The target is an MPN domain-containing protein from Bacillota, possibly a single domain of it: MGVADSSSKKKPGGVHQGHRQRVKQEFMARGLAGMPDHRALELLLFFSIPQGDVNPLAHELVEQFGSLAGVFNATREQLLAVKGIGENTATLIHLMPALAGRYLEERSSFEGQLTDSWHFKELLMPLFFGARNEMVYVVCMDGKQKLISCRKLGEGVPDQVEVTGRQVVEAALACGATRVALAHNHVSGIAMCSAQDVHTTKYLAQLLRQVGVCLVDHFVIAEDEMVSMRESGYLTV

The starting binder is a nanobody: QLQLVESGGGLVQAGGSMRLSCAASRNIESYAMGWHRQAPGKQRELVARIYRTKIDYADSVKGRFTISRDNTKNTVYLQMNSLKVEDTAVYYCAAFDPEEIQLYWGQGTQVTVSS

Co-folded model of the target and the binder:
Amino acid sequence: MGVADSSSKKKPGGVHQGHRQRVKQEFMARGLAGMPDHRALELLLFFSIPQGDVNPLAHELVEQFGSLAGVFNATREQLLAVKGIGENTATLIHLMPALAGRYLEERSSFEGQLTDSWHFKELLMPLFFGARNEMVYVVCMDGKQKLISCRKLGEGVPDQVEVTGRQVVEAALACGATRVALAHNHVSGIAMCSAQDVHTTKYLAQLLRQVGVCLVDHFVIAEDEMVSMRESGYLTV
Amino acid sequence: QLQLVESGGGLVQAGGSMRLSCAASRNIESYAMGWHRQAPGKQRELVARIYRTKIDYADSVKGRFTISRDNTKNTVYLQMNSLKVEDTAVYYCAAFDPEEIQLYWGQGTQVTVSS
């Protein structure tokens, strides 16, 4: 083949074209390790902004939203307010964490059994990164504690056990789980099991048992810490 | 007020087959329907469950038992093939309403598998 595919790419026309290729090649060789936030974001922007220098825009996004994670957590309206960000770019930015979550869910179903708190920590900690509200997840598993799915049940969790009980049981039934774990966070920055959390968890365990589902643990997350109710002595399996 | 009535139990030789039926007093489409069993001196255990399109079996019966339902007859079935002595138990039909968080039980039917 002496002639490149006419749809593949054009001859580089300037410094910005060579720069894009070098950043892409850096990623292909070494991944994102050691790449500053603005460089990683710049690389992402190449795919929604096909021409021009996006470096100033990447810097502005990191400055305005604080970090790469801050950019991914920004609302659609906040992103569109940034000059140079259109609908396609805002969609791409929102798509990244959504796809990563789906990938992690699917990969974890192949990685084996969730038998130790360490296994749960690897699954759960990314889900609560940057959270500003209390969120509740259910981890649905089979009888060998292999992951079936990990689902967000709610955000700004109400103090109504009956509403939470209905959502937990329905999620377990819908995914065909025989074992589940619960996880939620505290925005206070303290990973501690409250008396109310323990009481609610015991009620849910009894409810789930009635439909053939074992509640194996409940994890409380704050910042970079995770506490197991089972290991803390509040829950027996 | 949902009533569940099991039928089809009895005595069967090991390796045989048996079909249990559970007639419900009203539409069961929105319920999680299941079969549980309790052998003497043991706790009641889930055997099979059907909810919407999801069907789940206990490992001990997978490949041998089949749960199904007929919403037009408000009936749930448990087809039990390749029966073993350890399948001997009282079998209970259960209906769980996830909206009201309400569990209903039938009165049970005895299944005895002889060697």
């Amino acid at each position: 083949m002496g002639v490149a595919d006419s749809s593949s790419k054009k001859k580089p026309g300037g410094v910005h074209q060579g720069h894009r290729q070098r950043v892409k090649q850096e990623f292909m060789a070494r991944g994102l390790a050691g790449m500053p936030d603005h460089r990683a974001l710049e690389l992402l922007l190449f795919f929604s902004i096909p021409q021009g220098d996006v470096n100033p825009l990447a810097h502005e996004l990191v400055e305005q939203f604080g970090s790469l994670a801050g950019v991914f957590n920004a609302t659609r309206e906040q992103l569109l307010a940034v000059k140079g960000i259109g609908e396609n770019t805002a969609t791409l930015i929102h798509l990244m964490p959504a796809l990563a979550g789906r990938y992690l869910e699917e990969r974890s179903s192949f990685e084996g059994q969730l038998t130790d708190s360490w296994h749960f920590k690897e699954l759960l900690m990314p889900l609560f990164f940057g959270a500003r509200n209390e969120m509740v997840y259910v981890v649905c598993m089979d009888g060998k504690q292999k992951l079936i799915s990990c689902r967000k049940l709610g955000e700004g969790v109400p103090d109504q056990v009956e509403v939470t009980g209905r959502q937990v049981v329905e999620a377990a039934l819908a995914c065909g789980a025989t074992r589940v774990a619960l996880a939620h966070n505290h925005v206070s920055g303290i990973a501690m099991c409250s008396a109310q959390d323990v009481h609610t968890t015991k009620y849910l365990a009894q409810l789930l048992r009635q439909v053939g589902v074992c509640l194996v643990d409940h994890f409380v997350i704050a910042e970079d810490e995770m506490v197991s109710m089972r290991e803390s002595g509040y829950l027996t399996v | 007020q949902l009533q569940l009535v099991e039928s089809g139990g009895g005595l069967v030789q090991a390796g045989g087959s048996m079909r249990l039926s559970c007639a419900a007093s009203r539409n069961i489409e929105s319920y999680a329907m299941g079969w549980h069993r309790q052998a003497p001196g043991k706790q009641r255990e889930l055997v099979a469950r059907i909810y919407r399109t999801k069907i789940d079996y206990a490992d001990s019966v997978k490949g041998r038992f089949t749960i199904s339902r007929d919403n037009t007859k408000n009936t749930v079935y448990l087809q039990m093939n390749s029966l073993k002595v350890e399948d001997t138990a009282v079998y209970y039909c259960a209906a769980f309403d996830p909206e009201e968080i309400q569990l209903y039980w039938g009165q049970g039917t005895q299944v005895t598998v002889s060697s």

The site comprises two helical stretches of the target, around Gly165 to Cys175 and Tyr203 to Val211, and the loops that follow them. Val169, Leu173, Leu207 and Val211 form a hydrophobic patch, with Arg166 and Glu170 supplying charge beside it. The nanobody engages mainly through CDR2 and CDR3. Numbering is sequential along each chain and follows no antibody scheme. Every structure and outcome here is computed, not measured.

Round 1 pairs Y51H with R52Q in CDR2. The predicted interaction loses a great deal of strength against the starting design, our first incumbent. The binder's Tyr51 hydrogen-bonds to target Glu170 and rests against Leu173 and Ala174, while its Arg52 forms a salt bridge to the same glutamate. The variant cannot be placed reliably. A shorter ring and a lost charge may loosen the hold on this helix, but this round cannot apportion the damage.

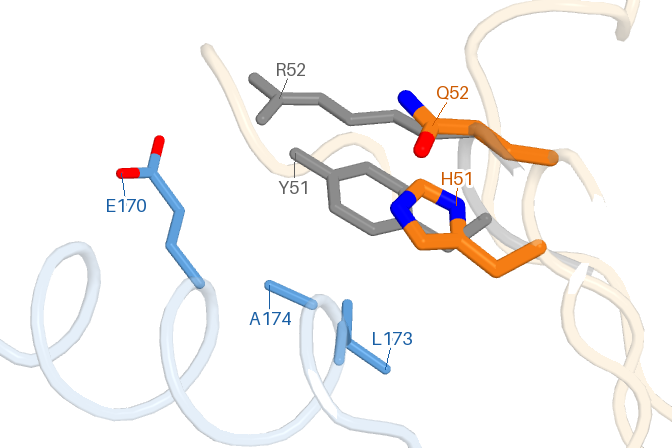
Y51H and R52Q beside target Glu170, Leu173 and Ala174, with old side chains gray, new ones orange and target residues blue. The close-ups each come from a single predicted structure, whose polar contacts are dashed; the discussion ignores those that don't recur across predictions.

Round 2 is R49K, which is predicted to weaken the interaction severely. Arg49 in CDR2 lies against target Leu173 and hydrogen-bonds to the backbone of Ala177 and Val211; with lysine, no dependable pose emerges. Charge alone seems insufficient, probably because bridging both backbone sites takes the broad guanidinium group.

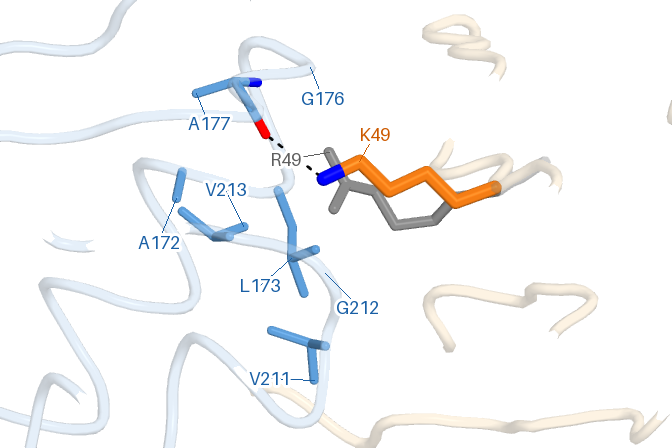
R49K among target residues including Leu173, Ala177 and Val211.

For round 3, E29D, the computed call is no real difference. Neither acid makes a lasting target contact from this CDR1 position, and the incumbent keeps Glu29.

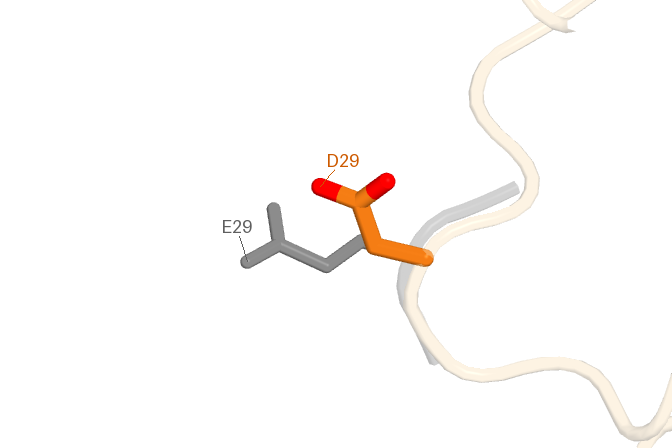
E29D, with no target residue near enough to draw.

With R49L and F96V in round 4, binding is expected to fall far below the incumbent's. Phe96 in CDR3 covers target Val169, Leu173 and Val211, and valine offers much less surface. Leucine at binder position 49 cannot supply arginine's hydrogen bonds. Either loss could explain why the variant finds no convincing placement.

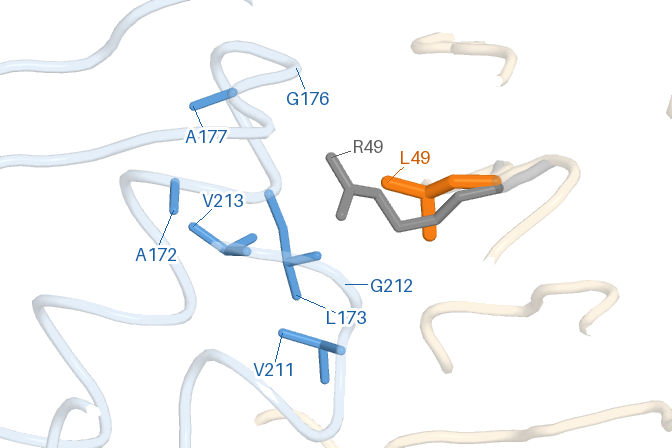
R49L, with the variant laid onto the earlier design's pose, near target Leu173, Ala177 and Val211.

Round 5 brings D56Q, and the binder is modelled as binding about as before. Asp56 in CDR2 touches target Gly176; glutamine keeps that contact and adds a hydrogen bond to its backbone, and binder Lys54 also reaches the glycine. Meanwhile, binder Leu46 leaves target Gly212, and binder Arg49 loses its bond to target Ala177. The changes appear to cancel, and Asp56 stays.

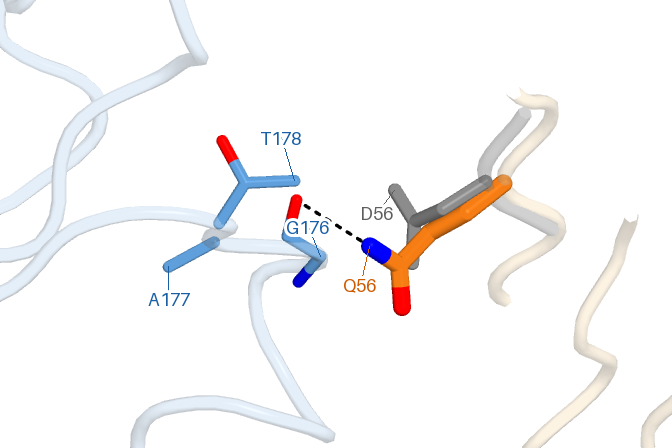
D56Q beside target Gly176, Ala177 and Thr178.

Introduced in round 6, R52Y gives a predicted affinity that is essentially conserved. The salt bridge to target Glu170 disappears, and the tyrosine finds no steady partner. That bridge therefore looks dispensable, which casts suspicion on Y51H in round 1, although that mutation is not tested alone. The incumbent is unchanged.

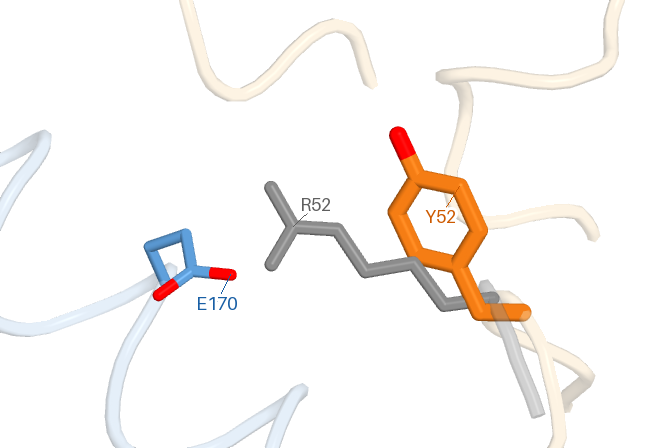
R52Y near target Glu170.

In round 7, the I101S variant loses much of the incumbent's predicted strength. Ile101 in CDR3 sits against target Arg166 and Leu207, spanning the two helices. Small, polar serine presumably leaves that space unfilled, and the binder's position becomes uncertain.

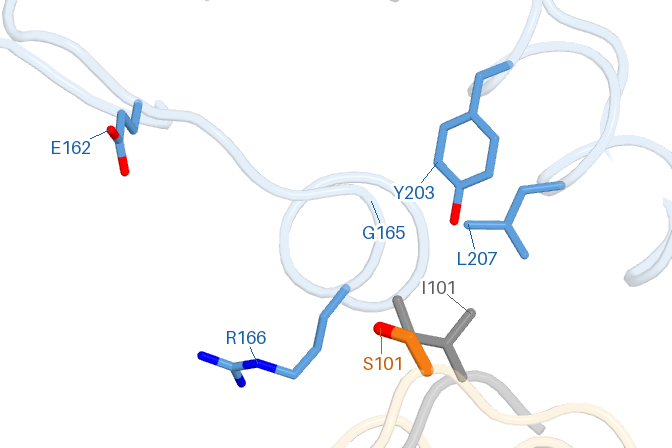
I101S near target Gly165, Arg166, Tyr203 and Leu207.

Round 8 tries E99R, which weakens the modelled interaction. Glu99 in CDR3 forms a salt bridge with target Arg166. The variant has no trustworthy pose, but replacing an attractive pair with two positive charges is a likely cause.

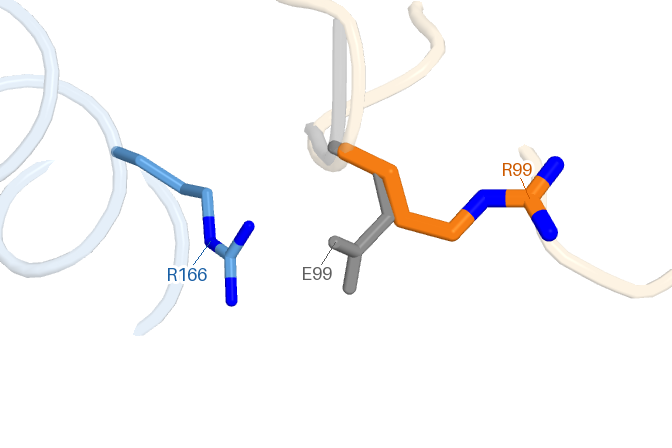
E99R, with the variant laid onto the earlier design's pose, beside target Arg166.

For F96L in round 9, the computed call is worse. Leucine keeps the hydrophobic character, yet the binder no longer settles clearly on the site. The broad phenyl ring probably covers target Val169, Leu173 and Val211 in a way that a smaller, branched side chain cannot.

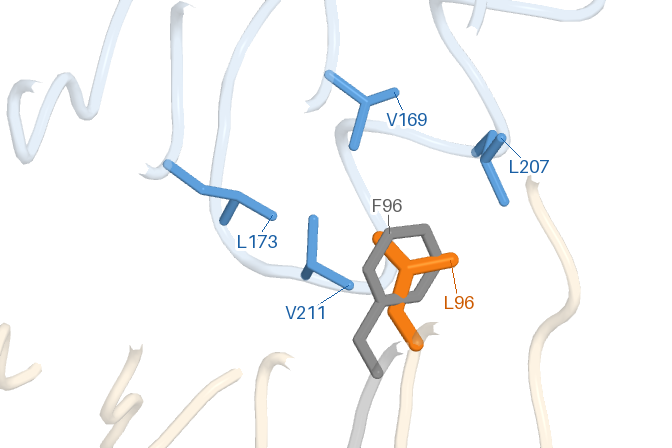
F96L facing target Val169, Leu173, Leu207 and Val211.

When round 10 combines A32P and R49I, binding is expected to decrease sharply. The binder's Ala32, in CDR1, and Arg49 both touch target Leu173. Isoleucine forfeits arginine's hydrogen bonds, and proline may distort the backbone. There is no reliable pose to inspect, and the two effects cannot be separated.

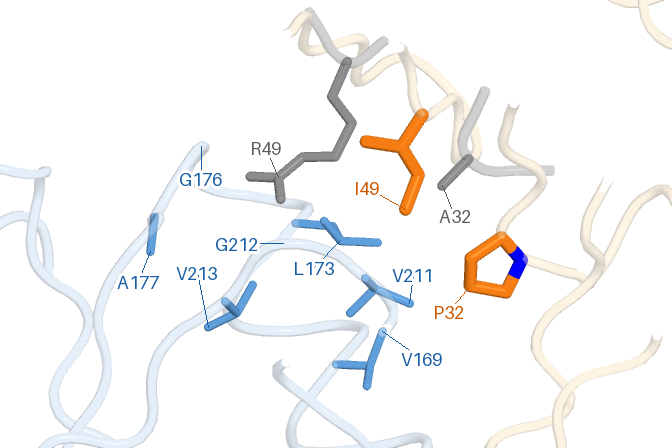
A32P and R49I near target Val169, Leu173, Ala177 and Val211.

Round 11 makes I101L, and the binder is now predicted to bind more readily. Leucine retains the contacts with target Arg166 and Leu207 and also reaches Gly165, although binder Phe96 slips off target Leu173. The volume is the same, so moving the branch outward seems to improve the fit against the helix, where glycine leaves room. This variant becomes the incumbent.

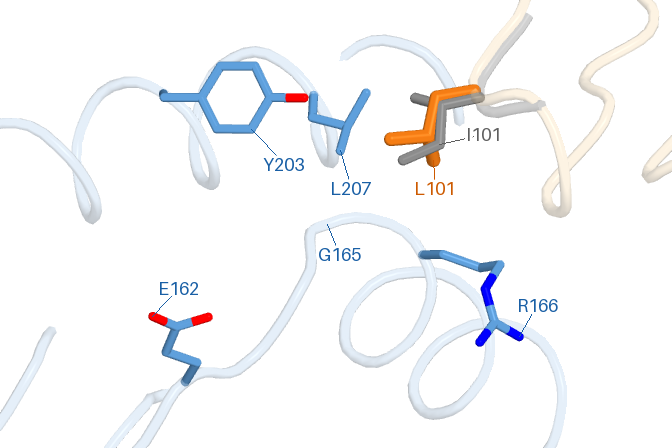
I101L with target Gly165, Arg166, Tyr203 and Leu207.

Added in round 12, P98L gives a greatly improved predicted affinity. Pro98 in CDR3 only grazes target Arg166 and Glu170, whereas leucine lies against both and extends to Leu173. Binder Phe96 picks up target Gln210, while binder Ala32 loses target Leu173. Burying more of the helix is the likely benefit, though releasing proline's backbone constraint may contribute. Leu98 is carried forward with Leu101.

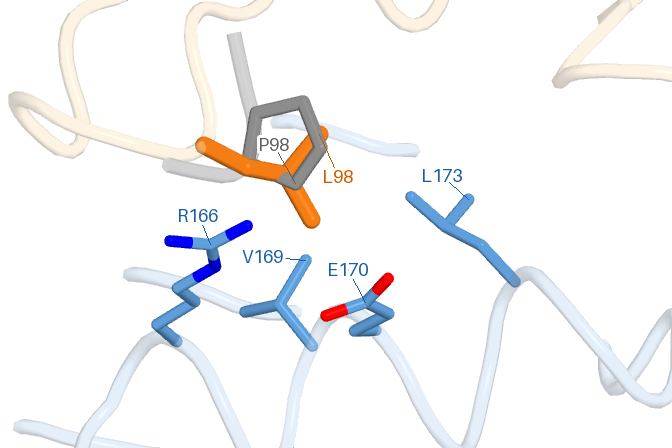
P98L alongside target Arg166, Val169, Glu170 and Leu173.

In round 13, the interaction made by the L101F variant is predicted to be far weaker than the incumbent's. The ring keeps leucine's partners and adds target Val169. Elsewhere, binder Tyr51 gains target Ala174, and the backbone of binder Leu98 bonds to target Arg166. However, target Glu170 loses its hydrogen bond and packing with Tyr51, and its salt bridge with binder Arg52. The extra bulk may shift the nanobody at the expense of CDR2, and Leu101 stays.

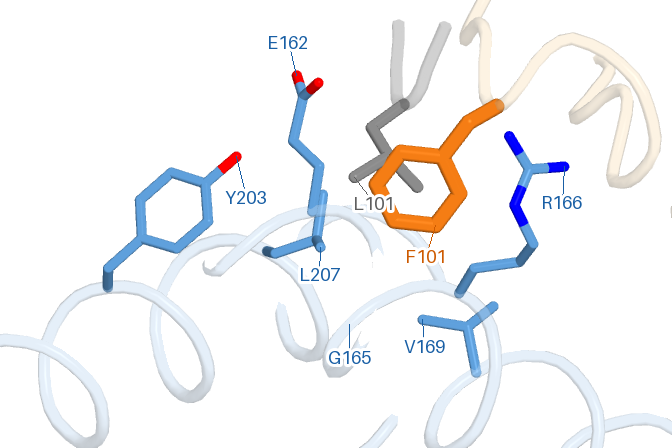
L101F among target Gly165, Arg166, Val169 and Leu207.

With D56E and L103A in round 14, binding is expected to increase over the incumbent. Each position keeps its target partner, Gly176 for Glu56 and Gln210 for Ala103 in CDR3. The new contacts lie elsewhere: binder Ala32, Arg49 and Phe96 meet target Leu173, Val211 and Leu207, respectively. A smaller residue at 103 might allow closer seating, but neither mutation can be credited alone. Both join the incumbent.

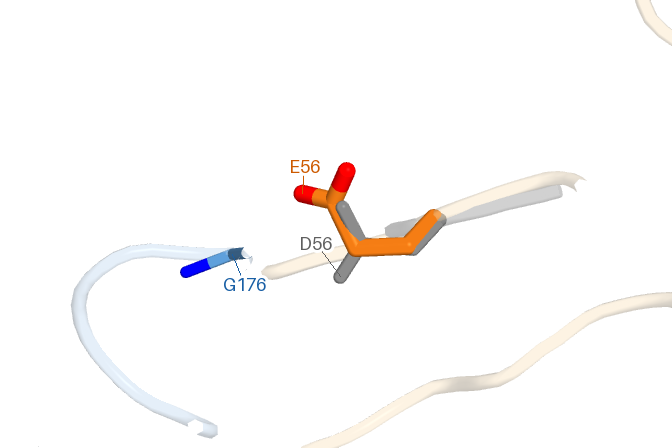
D56E beside target Gly176.

Round 15 combines F96W and L101Y, and the binder is predicted to bind far less readily. Both larger residues keep their predecessors' partners, and target Arg166 gains hydrogen bonds with binder Tyr101 and the backbones of Leu98 and Glu99. Yet binder Tyr51 loses its bond to target Glu170, while binder Arg49 and Leu98 lose their packing against target Val211 and Val169, respectively. This resembles round 13 and suggests crowding at 101, leaving tryptophan's share unknown. Neither mutation is kept.

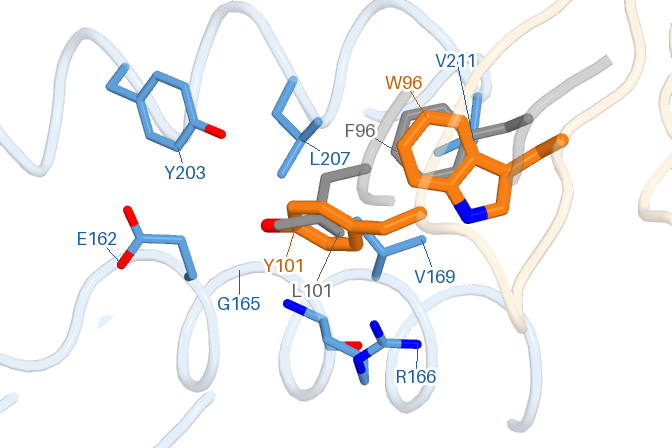
F96W and L101Y near target Gly165, Arg166, Val169, Leu207 and Val211.

The best design overall comes from round 14, carries D56E, P98L, I101L and L103A, and is predicted to bind far better than the start, with a confidently modelled interface: QLQLVESGGGLVQAGGSMRLSCAASRNIESYAMGWHRQAPGKQRELVARIYRTKIEYADSVKGRFTISRDNTKNTVYLQMNSLKVEDTAVYYCAAFDLEELQAYWGQGTQVTVSS

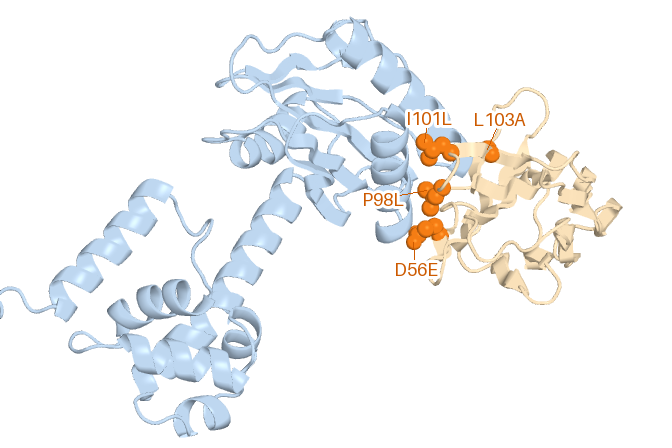
The whole final complex, with the target pale blue, the binder pale orange and the side chains changed by D56E, P98L, I101L and L103A as orange spheres.

Against this target, the predictions favor a CDR3 that covers the two helices with hydrophobic side chains of well-matched size. That means phenylalanine at binder position 96 over target Val169, Leu207 and Val211, leucine at 98 along target Val169, Glu170 and Leu173, and leucine at 101 between target Gly165, Arg166 and Leu207.

Around that core they favor specific polar anchors on the binder: Arg49 to the target backbone at Ala177 and Val211, Glu99 to target Arg166, and probably Tyr51 to target Glu170. Glu56 and Ala103 are favored as a pair, while positions 29 and 52 tolerate the single mutations tried.

The predictions argue against replacing Arg49, even with lysine, reversing the charge at 99, shrinking Phe96, or putting a small polar or bulky aromatic residue at 101. Added contacts appear to help only when the existing anchors stay in place.